How does a small protein grip a surface that mixes exposed backbone, greasy side chains and charges that water already solvates well? Every polar group it buries needs a new partner, and every hydrophobic group needs to fit. Our target is a DUF4907 domain-containing protein from Filimonas, and our binder is a 73-residue minibinder.

Here is the target: MLLAVVSCKEQKKKESPDDLLPIELKLVQLGEGQWGYDIYVDHKMYIKQDRIPAVSGLHAFVSKEEAEKTGKLVVEKIKKGQVPALSKAEIQQLNITIK

And here is the starting binder: GAEELEVEIDDDGYVLRVRRSPDGLRALFALRRGDRVVIFSAVAPLDDDDPSDRRIRRLFRRHLRRALELARQ

Backbone model:
């Protein structure tokens, strides 16, 4: 039986269950009018984002809603196997308030 | 592997640092195109006896690979 020898099947894809890991987004109030988000992978903290990425200076999100739409984009990148990073153009497309 | 990796790309490139610490592998990926904004910071746990930790480390390594690809563009 040569099937065991030819067991270079889909397992050659190296256990890539990343698409199946539970990913949770939690919005976090950091202070008055200051928001960020935490992203958990498999129920463990993976990303803690206390400021708006890709902009000059240290600015927290001004609202829960803006933190949430930004964090959701990062979650989608994780699900797609992409680097969970945002560019300036992506932040601009989200219409994020920089105060 | 490369459990500890530090990559710096000067000029308008990317800065990627990965360090091993007692509580996990820590990655910082930053865009340096005239702007020193931190884009991504993640922690991958290191308990080899925890299947969850192993899965998270595999994801973390894929993200590192992608970040290195970005840094080379």
């Amino acid at each position: 039986m040569l099937l065991a020898v030819v067991s270079c099947k889909e397992q050659k894809k190296k256990e890539s269950p990343d698409d199946l890991l539970p990913i949770e987004l939690k919005l976090v109030q950091l202070g008055e009018g200051q928001w960020g988000y935490d992203i958990y992978v498999d129920h463990k903290m993976y990303i803690k984002q206390d400021r708006i990425p890709a902009v000059s200076g240290l600015h927290a999100f001004v609202s829960k809603e803006e933190a949430e739409k930004t964090g959701k984009l990062v979650v989608e990148k994780i699900k797609k196997g992409q680097v969970p990073a945002l560019s300036k153009a992506e932040i601009q497309q989200l219409n994020i308030t920089i105060k | 592997g490369a459990e500890e990796l530090e990559v710096e790309i000067d000029d308008d490139g990317y800065v990627l640092r990965v360090r091993r610490s007692p509580d996990g592998l820590r990655a910082l990926f930053a865009l340096r195109r005239g702007d020193r904004v931190v884009i991504f910071s993640a922690v991958a746990p290191l308990d080899d006896d925890d299947p969850s930790d192993r899965r998270i480390r595999r994801l973390f390594r894929r993200h590192l690979r992608r970040a290195l690809e970005l840094a080379r563009q």

All the structures and outcomes we discuss are computed predictions, with no assay behind them.

At the outset, the binder's fourth strand pairs with the backbone of target Tyr46 and reaches target Ala54, Pro84 and Ala85. The binder's first helix runs from target Asp42 and Lys44, across Tyr46, to Val83. Each round is compared with the best design so far, which we call the reference.

We begin with F40I, and the binder is now predicted to bind less readily. In the fourth strand, Phe40 rests against target Pro84 and Ala85, whereas isoleucine only grazes Pro84. The shorter, branched side chain probably covers this patch less well. The salt bridge from binder Arg62 to target Asp18 also goes, and we keep the starting design.

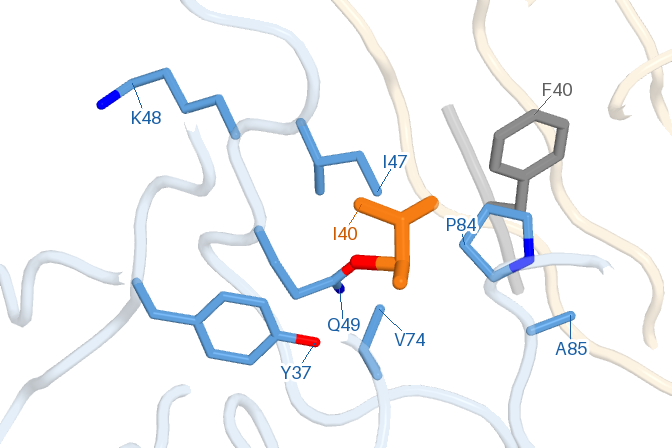
F40I near target Pro84 and Ala85, with the old side chain in gray, the new one in orange and target residues in blue. In every panel, a dashed line is a polar contact in that particular model; the text counts only contacts that most of the models share.

Next, the modeled complex suggests that D53S tightens binding. Asp53, in the binder's helix, gives up a salt bridge with target Lys44, which serine hardly reaches, while binder Pro45 settles against that lysine. Binder Asp50 already pairs with Lys44, so a second carboxylate may cost more than it returns. D53S enters the reference.

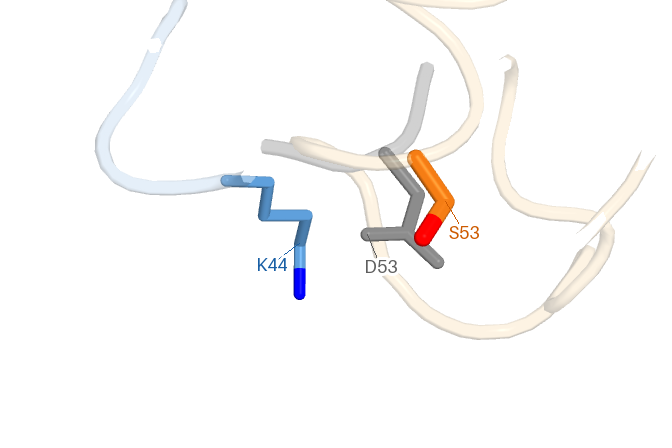
D53S beside target Lys44.

If the binder takes F40I/A42M/H63Q/R66A, we expect the complex to form far less readily. Ile40 still packs, and Met42 adds contact with target Ile47. In the helix, Gln63 retains histidine's hydrogen bond to target Tyr46 but loses its packing on Tyr46 and Ile78, and Ala66 cannot make arginine's bond to the target's Gly81 backbone. Those losses may matter, though the swaps come together and the reference stands.

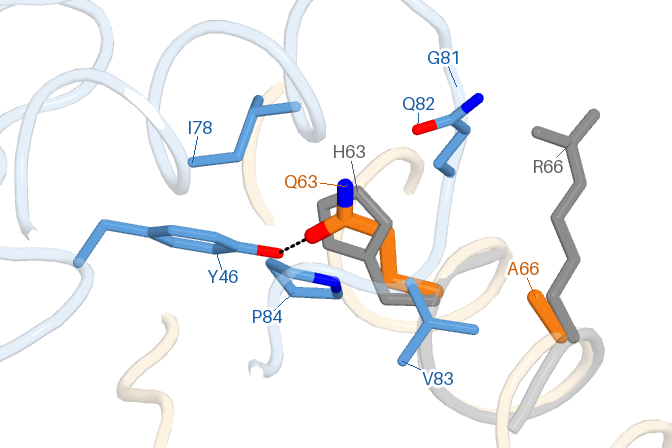
H63Q and R66A near target Tyr46, Ile78, Gly81 and Pro84.

Now D50N on the binder: predicted binding goes down. This loop swap keeps the shape but removes the charge, and the salt bridge to target Lys44 disappears. Binder Pro45 and Ile56 lose their packing on that lysine too, suggesting that the ion pair organizes its neighborhood. Asp50 stays.

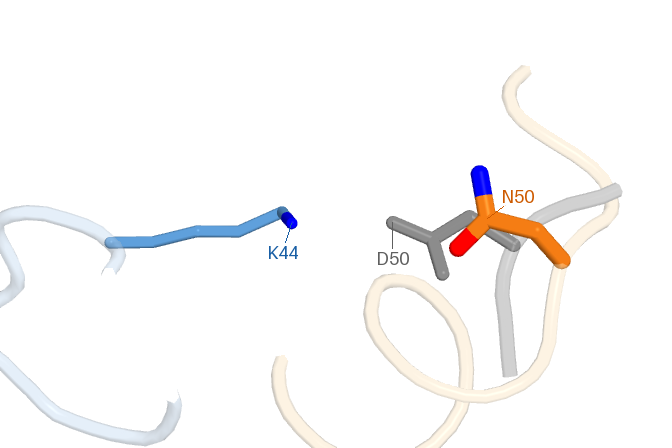
D50N beside target Lys44.

With I39E, the predicted affinity is greatly improved. In the fourth strand, Ile39 only brushes target Ala54, Ala85 and Leu86. Glutamate forms a salt bridge with target Arg51, packs on Pro53 and Ala54, and hydrogen-bonds to the Ala54 backbone, while its own backbone pairs with target Leu86. This anchoring apparently outweighs the binder's loss of contacts from Arg62 to target Asp18 and from Ala67 to target Val83. We carry I39E forward.

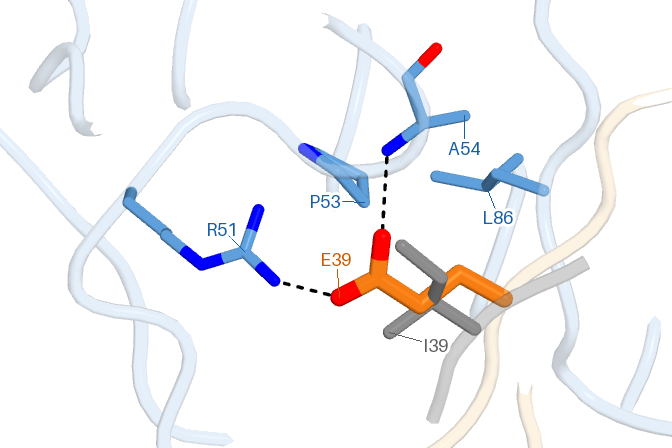
I39E among target Arg51, Pro53, Ala54 and Leu86.

For the F40M variant, we'd expect binding on par with the reference. Methionine keeps phenylalanine's packing on target Pro84 and Ala85, though it lets go of Val83, and binder Pro45 leaves target Lys44. A long, flexible hydrophobic chain seems an adequate substitute for the ring. The reference is unchanged.

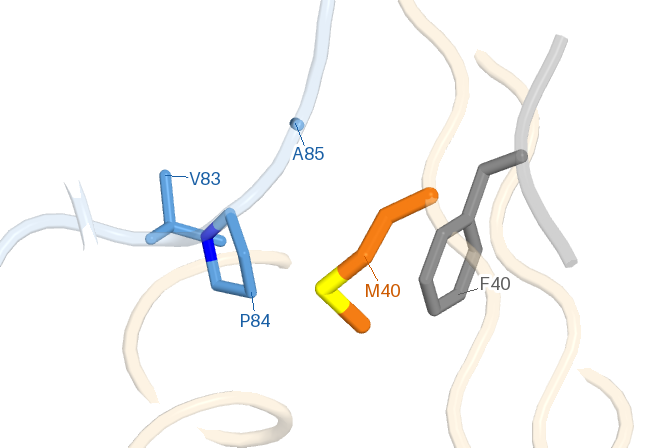
F40M against target Val83, Pro84 and Ala85.

Give the binder R26Y/F40M/A42I/V43M, and it is predicted to bind more readily. Position 26, in the third strand, has no lasting target contact before or after, and Met40 covers the same residues as phenylalanine. Ile42 extends alanine's contact with target Tyr46 to Ile47. Met43 keeps the backbone pairing with Tyr46 and adds packing on it and target Met45, while binder Phe60 gains a backbone hydrogen bond to Tyr46. Fuller packing along the strand is a plausible cause, though neither position 42 nor 43 is tested alone. All four swaps join the reference.

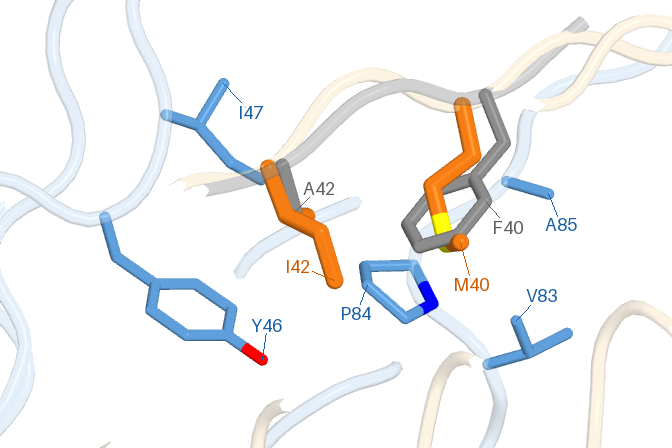
F40M and A42I facing target Tyr46, Ile47, Val83, Pro84 and Ala85.

The model suggests that V37A leaves binding about where it is. At this end of the fourth strand, valine packs on target Ala54 and Lys88. Alanine loses that packing but preserves the backbone hydrogen bond with Lys88, so the side chain appears dispensable. We stay with Val37.

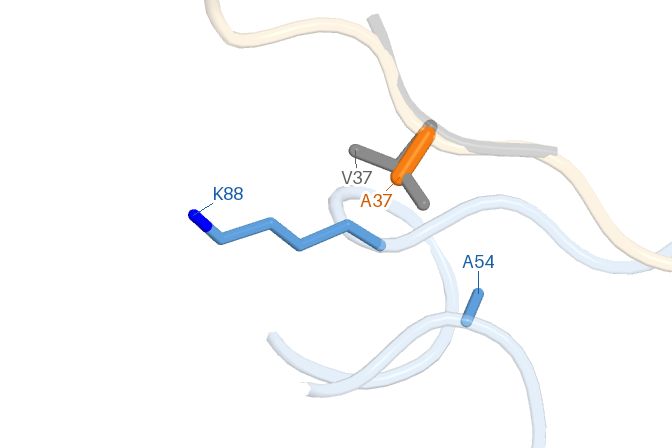
V37A near target Ala54 and Lys88.

Should the binder carry E39L/M43Y/I56M/R62F, the complex is predicted to form far less readily. Leu39 loses the polar links to target Arg51, Ala54 and Leu86. Tyr43 keeps its backbone pairing but not methionine's packing, and Met56 in the helix leaves target Asp42. Phe62 trades arginine's bonds to target Ser16 and Asp19 for packing on Ser16, Pro17 and Gly81. The new hydrophobic contact seemingly cannot repay these combined losses, and none of the swaps is kept.

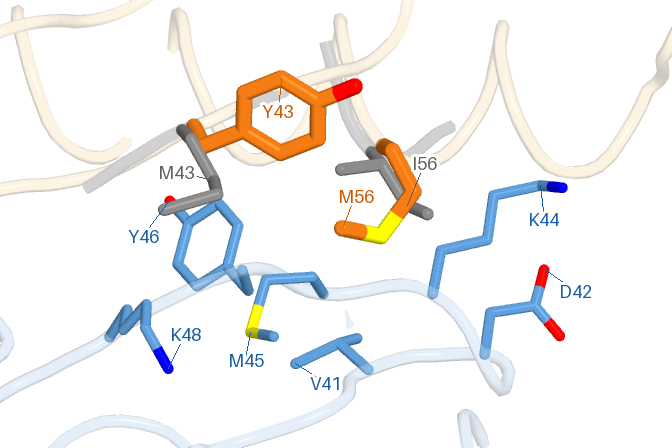
I56M and M43Y near target Val41, Asp42, Lys44, Met45 and Tyr46.

Then L70V on the binder: computed binding is essentially flat. Near the end of the helix, leucine and valine both merely skim target Val83, so there is little to lose. Leu70 remains.

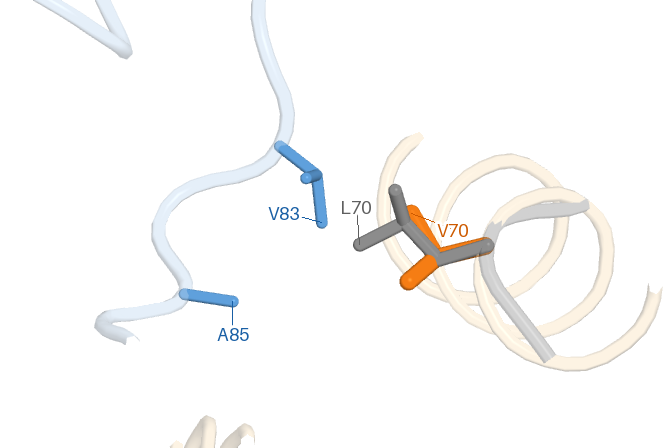
L70V near target Val83 and Ala85.

For S52R/R62H/R66H/A67F, all in the helix, the predicted affinity is compromised. Arg52 replaces serine's hydrogen bonds to target Asp42 and Lys44 with packing, a salt bridge to Asp42 and a bond to its backbone. His66 still touches target Val83, and Phe67 packs on Val83 and Ala85. But His62 loses target Ser16 and Asp19, binder His63 leaves target Ile78, and binder Pro45 leaves Lys44. The added bulk may disturb the helix's seating, and the reference holds.

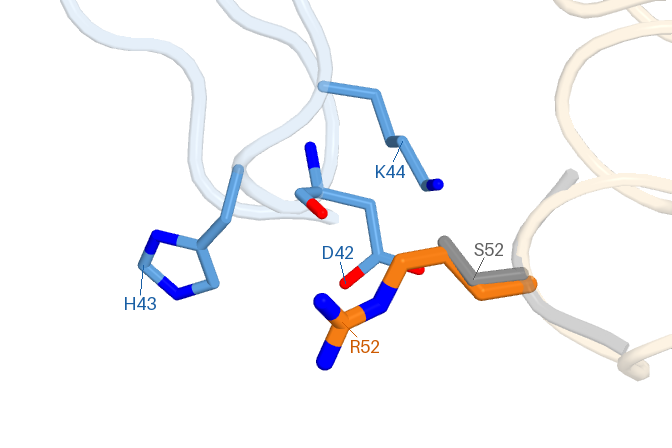
S52R near target Asp42, His43 and Lys44, with the old binder laid onto the new pose.

For the A67T variant, we'd anticipate binding much like the reference's. Threonine turns alanine's glancing touch on target Val83 into real packing, yet this peripheral contact seems to add little. We keep alanine.

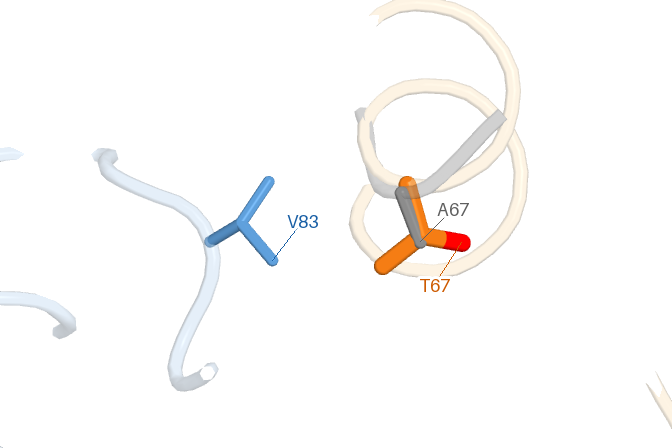
A67T beside target Val83.

With V38E/I42V/P45D/H63L, the binder is predicted to bind far less readily. No reliable pose emerges, so we know only what is replaced: Val38 against target Ser87, Ile42 against target Tyr46 and Ile47, Pro45 against target Lys44, and His63 against target Tyr46, Ile78 and Pro84. Charges replace nonpolar groups, and leucine cannot make histidine's hydrogen bond, but we cannot assign the blame. The reference stays.

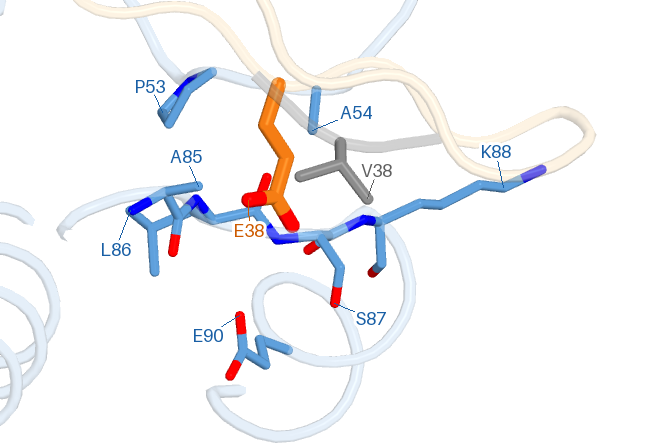
V38E near target Ala54, Ser87, Lys88 and Glu90, with the variant laid onto the earlier design's pose.

The modeled complex suggests that L70M makes no real difference to binding. Methionine drops even leucine's faint contact with target Val83, consistent with this position lying at the fringe. It is not adopted.

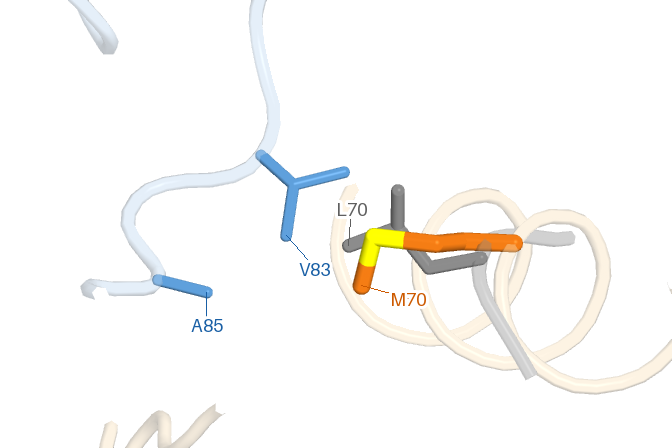
L70M near target Val83 and Ala85.

If the binder undergoes E39V, the complex is expected to form about as readily. Valine loses the salt bridge to target Arg51, the packing on Pro53 and the bond to the Ala54 backbone, yet still packs on Ala54 and pairs with the Leu86 backbone. So the charge looks optional in this design. Glutamate and valine share the Leu86 pairing, which isoleucine and leucine lack, and that may be the more important feature. Glu39 stays.

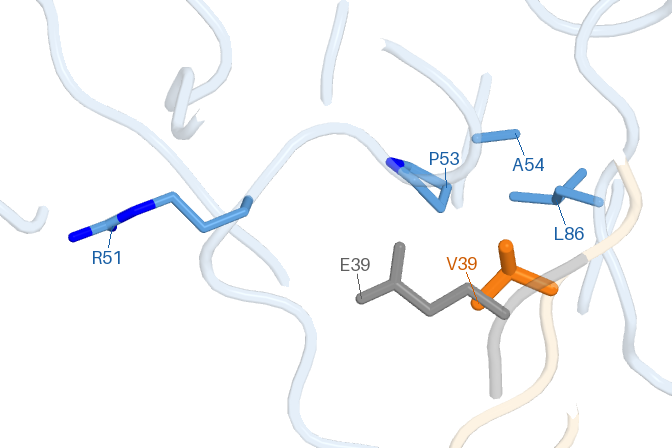
E39V among target Arg51, Pro53, Ala54 and Leu86.

Take A67G on the binder: predicted binding holds level. Glycine, like alanine, scarcely meets target Val83, and its usual cost to a helix does not show here. The reference keeps Ala67.

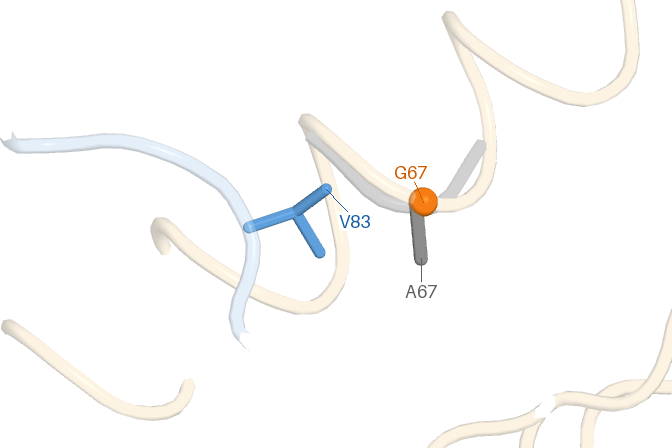
A67G beside target Val83.

With R65N, the predicted affinity is essentially unaltered. Neither side chain at this helix position holds a steady target contact. Binder Arg55 loses its packing on target Leu21 without evident penalty, and we retain Arg65.

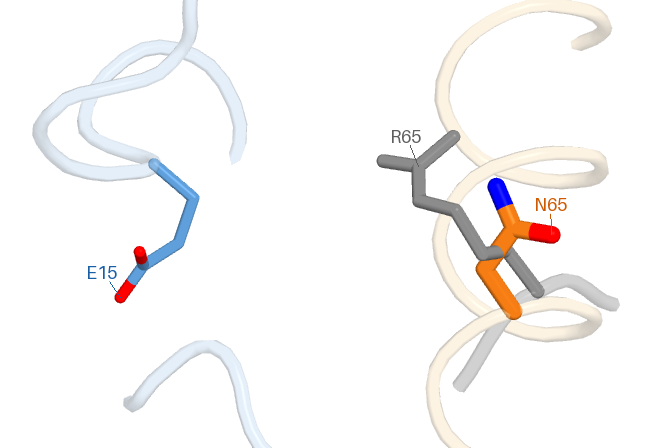
R65N with target Glu15.

For the I56M/R66H/A67T/L70W variant, we'd expect weaker binding than the reference's. Trp70 gains packing on target Val83 and Ala85, while His66 and Thr67 leave the contacts with Val83 much as they are. Met56 loses target Asp42, and binder Phe60 loses its backbone bond to target Tyr46. Both losses also occur in the earlier combination containing I56M, which casts suspicion on that swap without isolating it. The reference is unchanged.

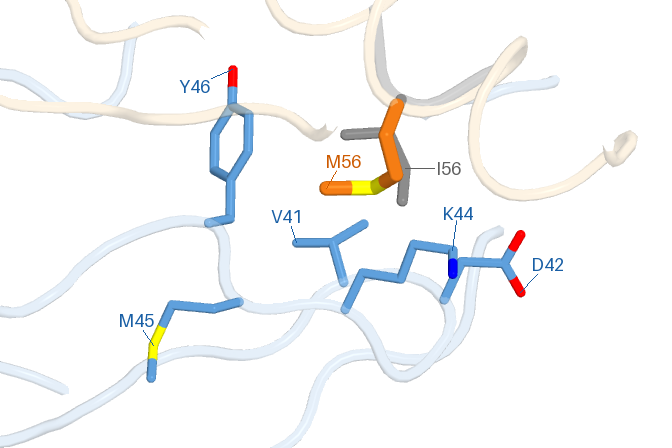
I56M among target Val41, Asp42, Lys44 and Tyr46.

Give the binder E39D/M40F/H63F/A67L, and it is predicted to bind far less readily. There is no trustworthy pose from which to read new contacts. Aspartate shortens the side chain that reaches target Arg51, Phe40 restores a previously tolerated ring, and Leu67 adds bulk near target Val83. Phe63 cannot make histidine's hydrogen bond to target Tyr46. Every combination that replaces His63 fares much worse, although it is never changed alone. These swaps are dropped.

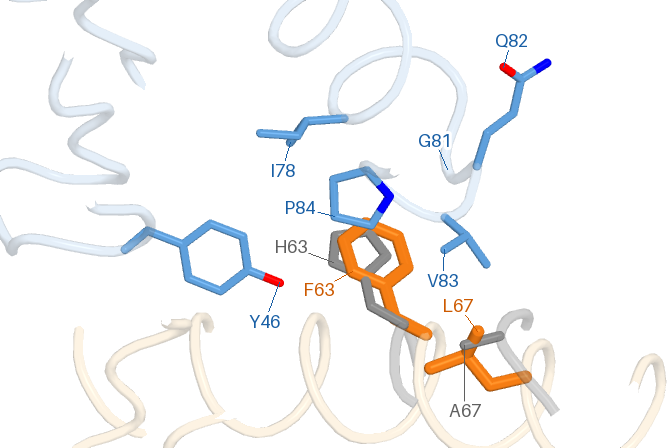
H63F and A67L near target Tyr46, Ile78, Val83 and Pro84.

The best design overall therefore carries R26Y/I39E/F40M/A42I/V43M/D53S. It is predicted to bind far better than the start, with a confidently modeled interface.

Here is its sequence: GAEELEVEIDDDGYVLRVRRSPDGLYALFALRRGDRVVEMSIMAPLDDDDPSSRRIRRLFRRHLRRALELARQ

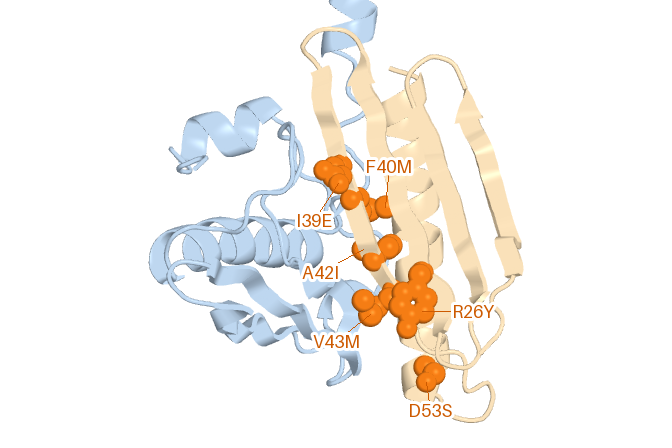
The whole final complex, with the target in pale blue, the binder in pale orange and side chains that differ from the start as orange spheres.

So what does this target want? The predictions favor a binder strand that pairs backbone to backbone, at position 39 with target Leu86 and at position 43 with target Tyr46. Position 39 takes glutamate, which also reaches target Arg51, or the compact valine. Position 40 suits phenylalanine or methionine over target Pro84 and Ala85, rather than isoleucine. Ile42 and Met43, as introduced together, supply hydrophobic cover for target Met45, Tyr46 and Ile47.

Facing target Lys44, the predictions favor a carboxylate at binder position 50 and serine over aspartate at 53. On evidence from combined swaps only, they also favor keeping the helix's Ser52 and Ile56 by target Asp42, Arg62 by target Ser16 and Asp19, and especially His63, which both packs on and hydrogen-bonds to target Tyr46.

Binder positions 37, 65, 67 and 70 tolerate the single swaps tried, without predicted gain. What the models discourage is neutralizing Asp50, or adding bulk around target Val83 while giving up contacts elsewhere along the helix.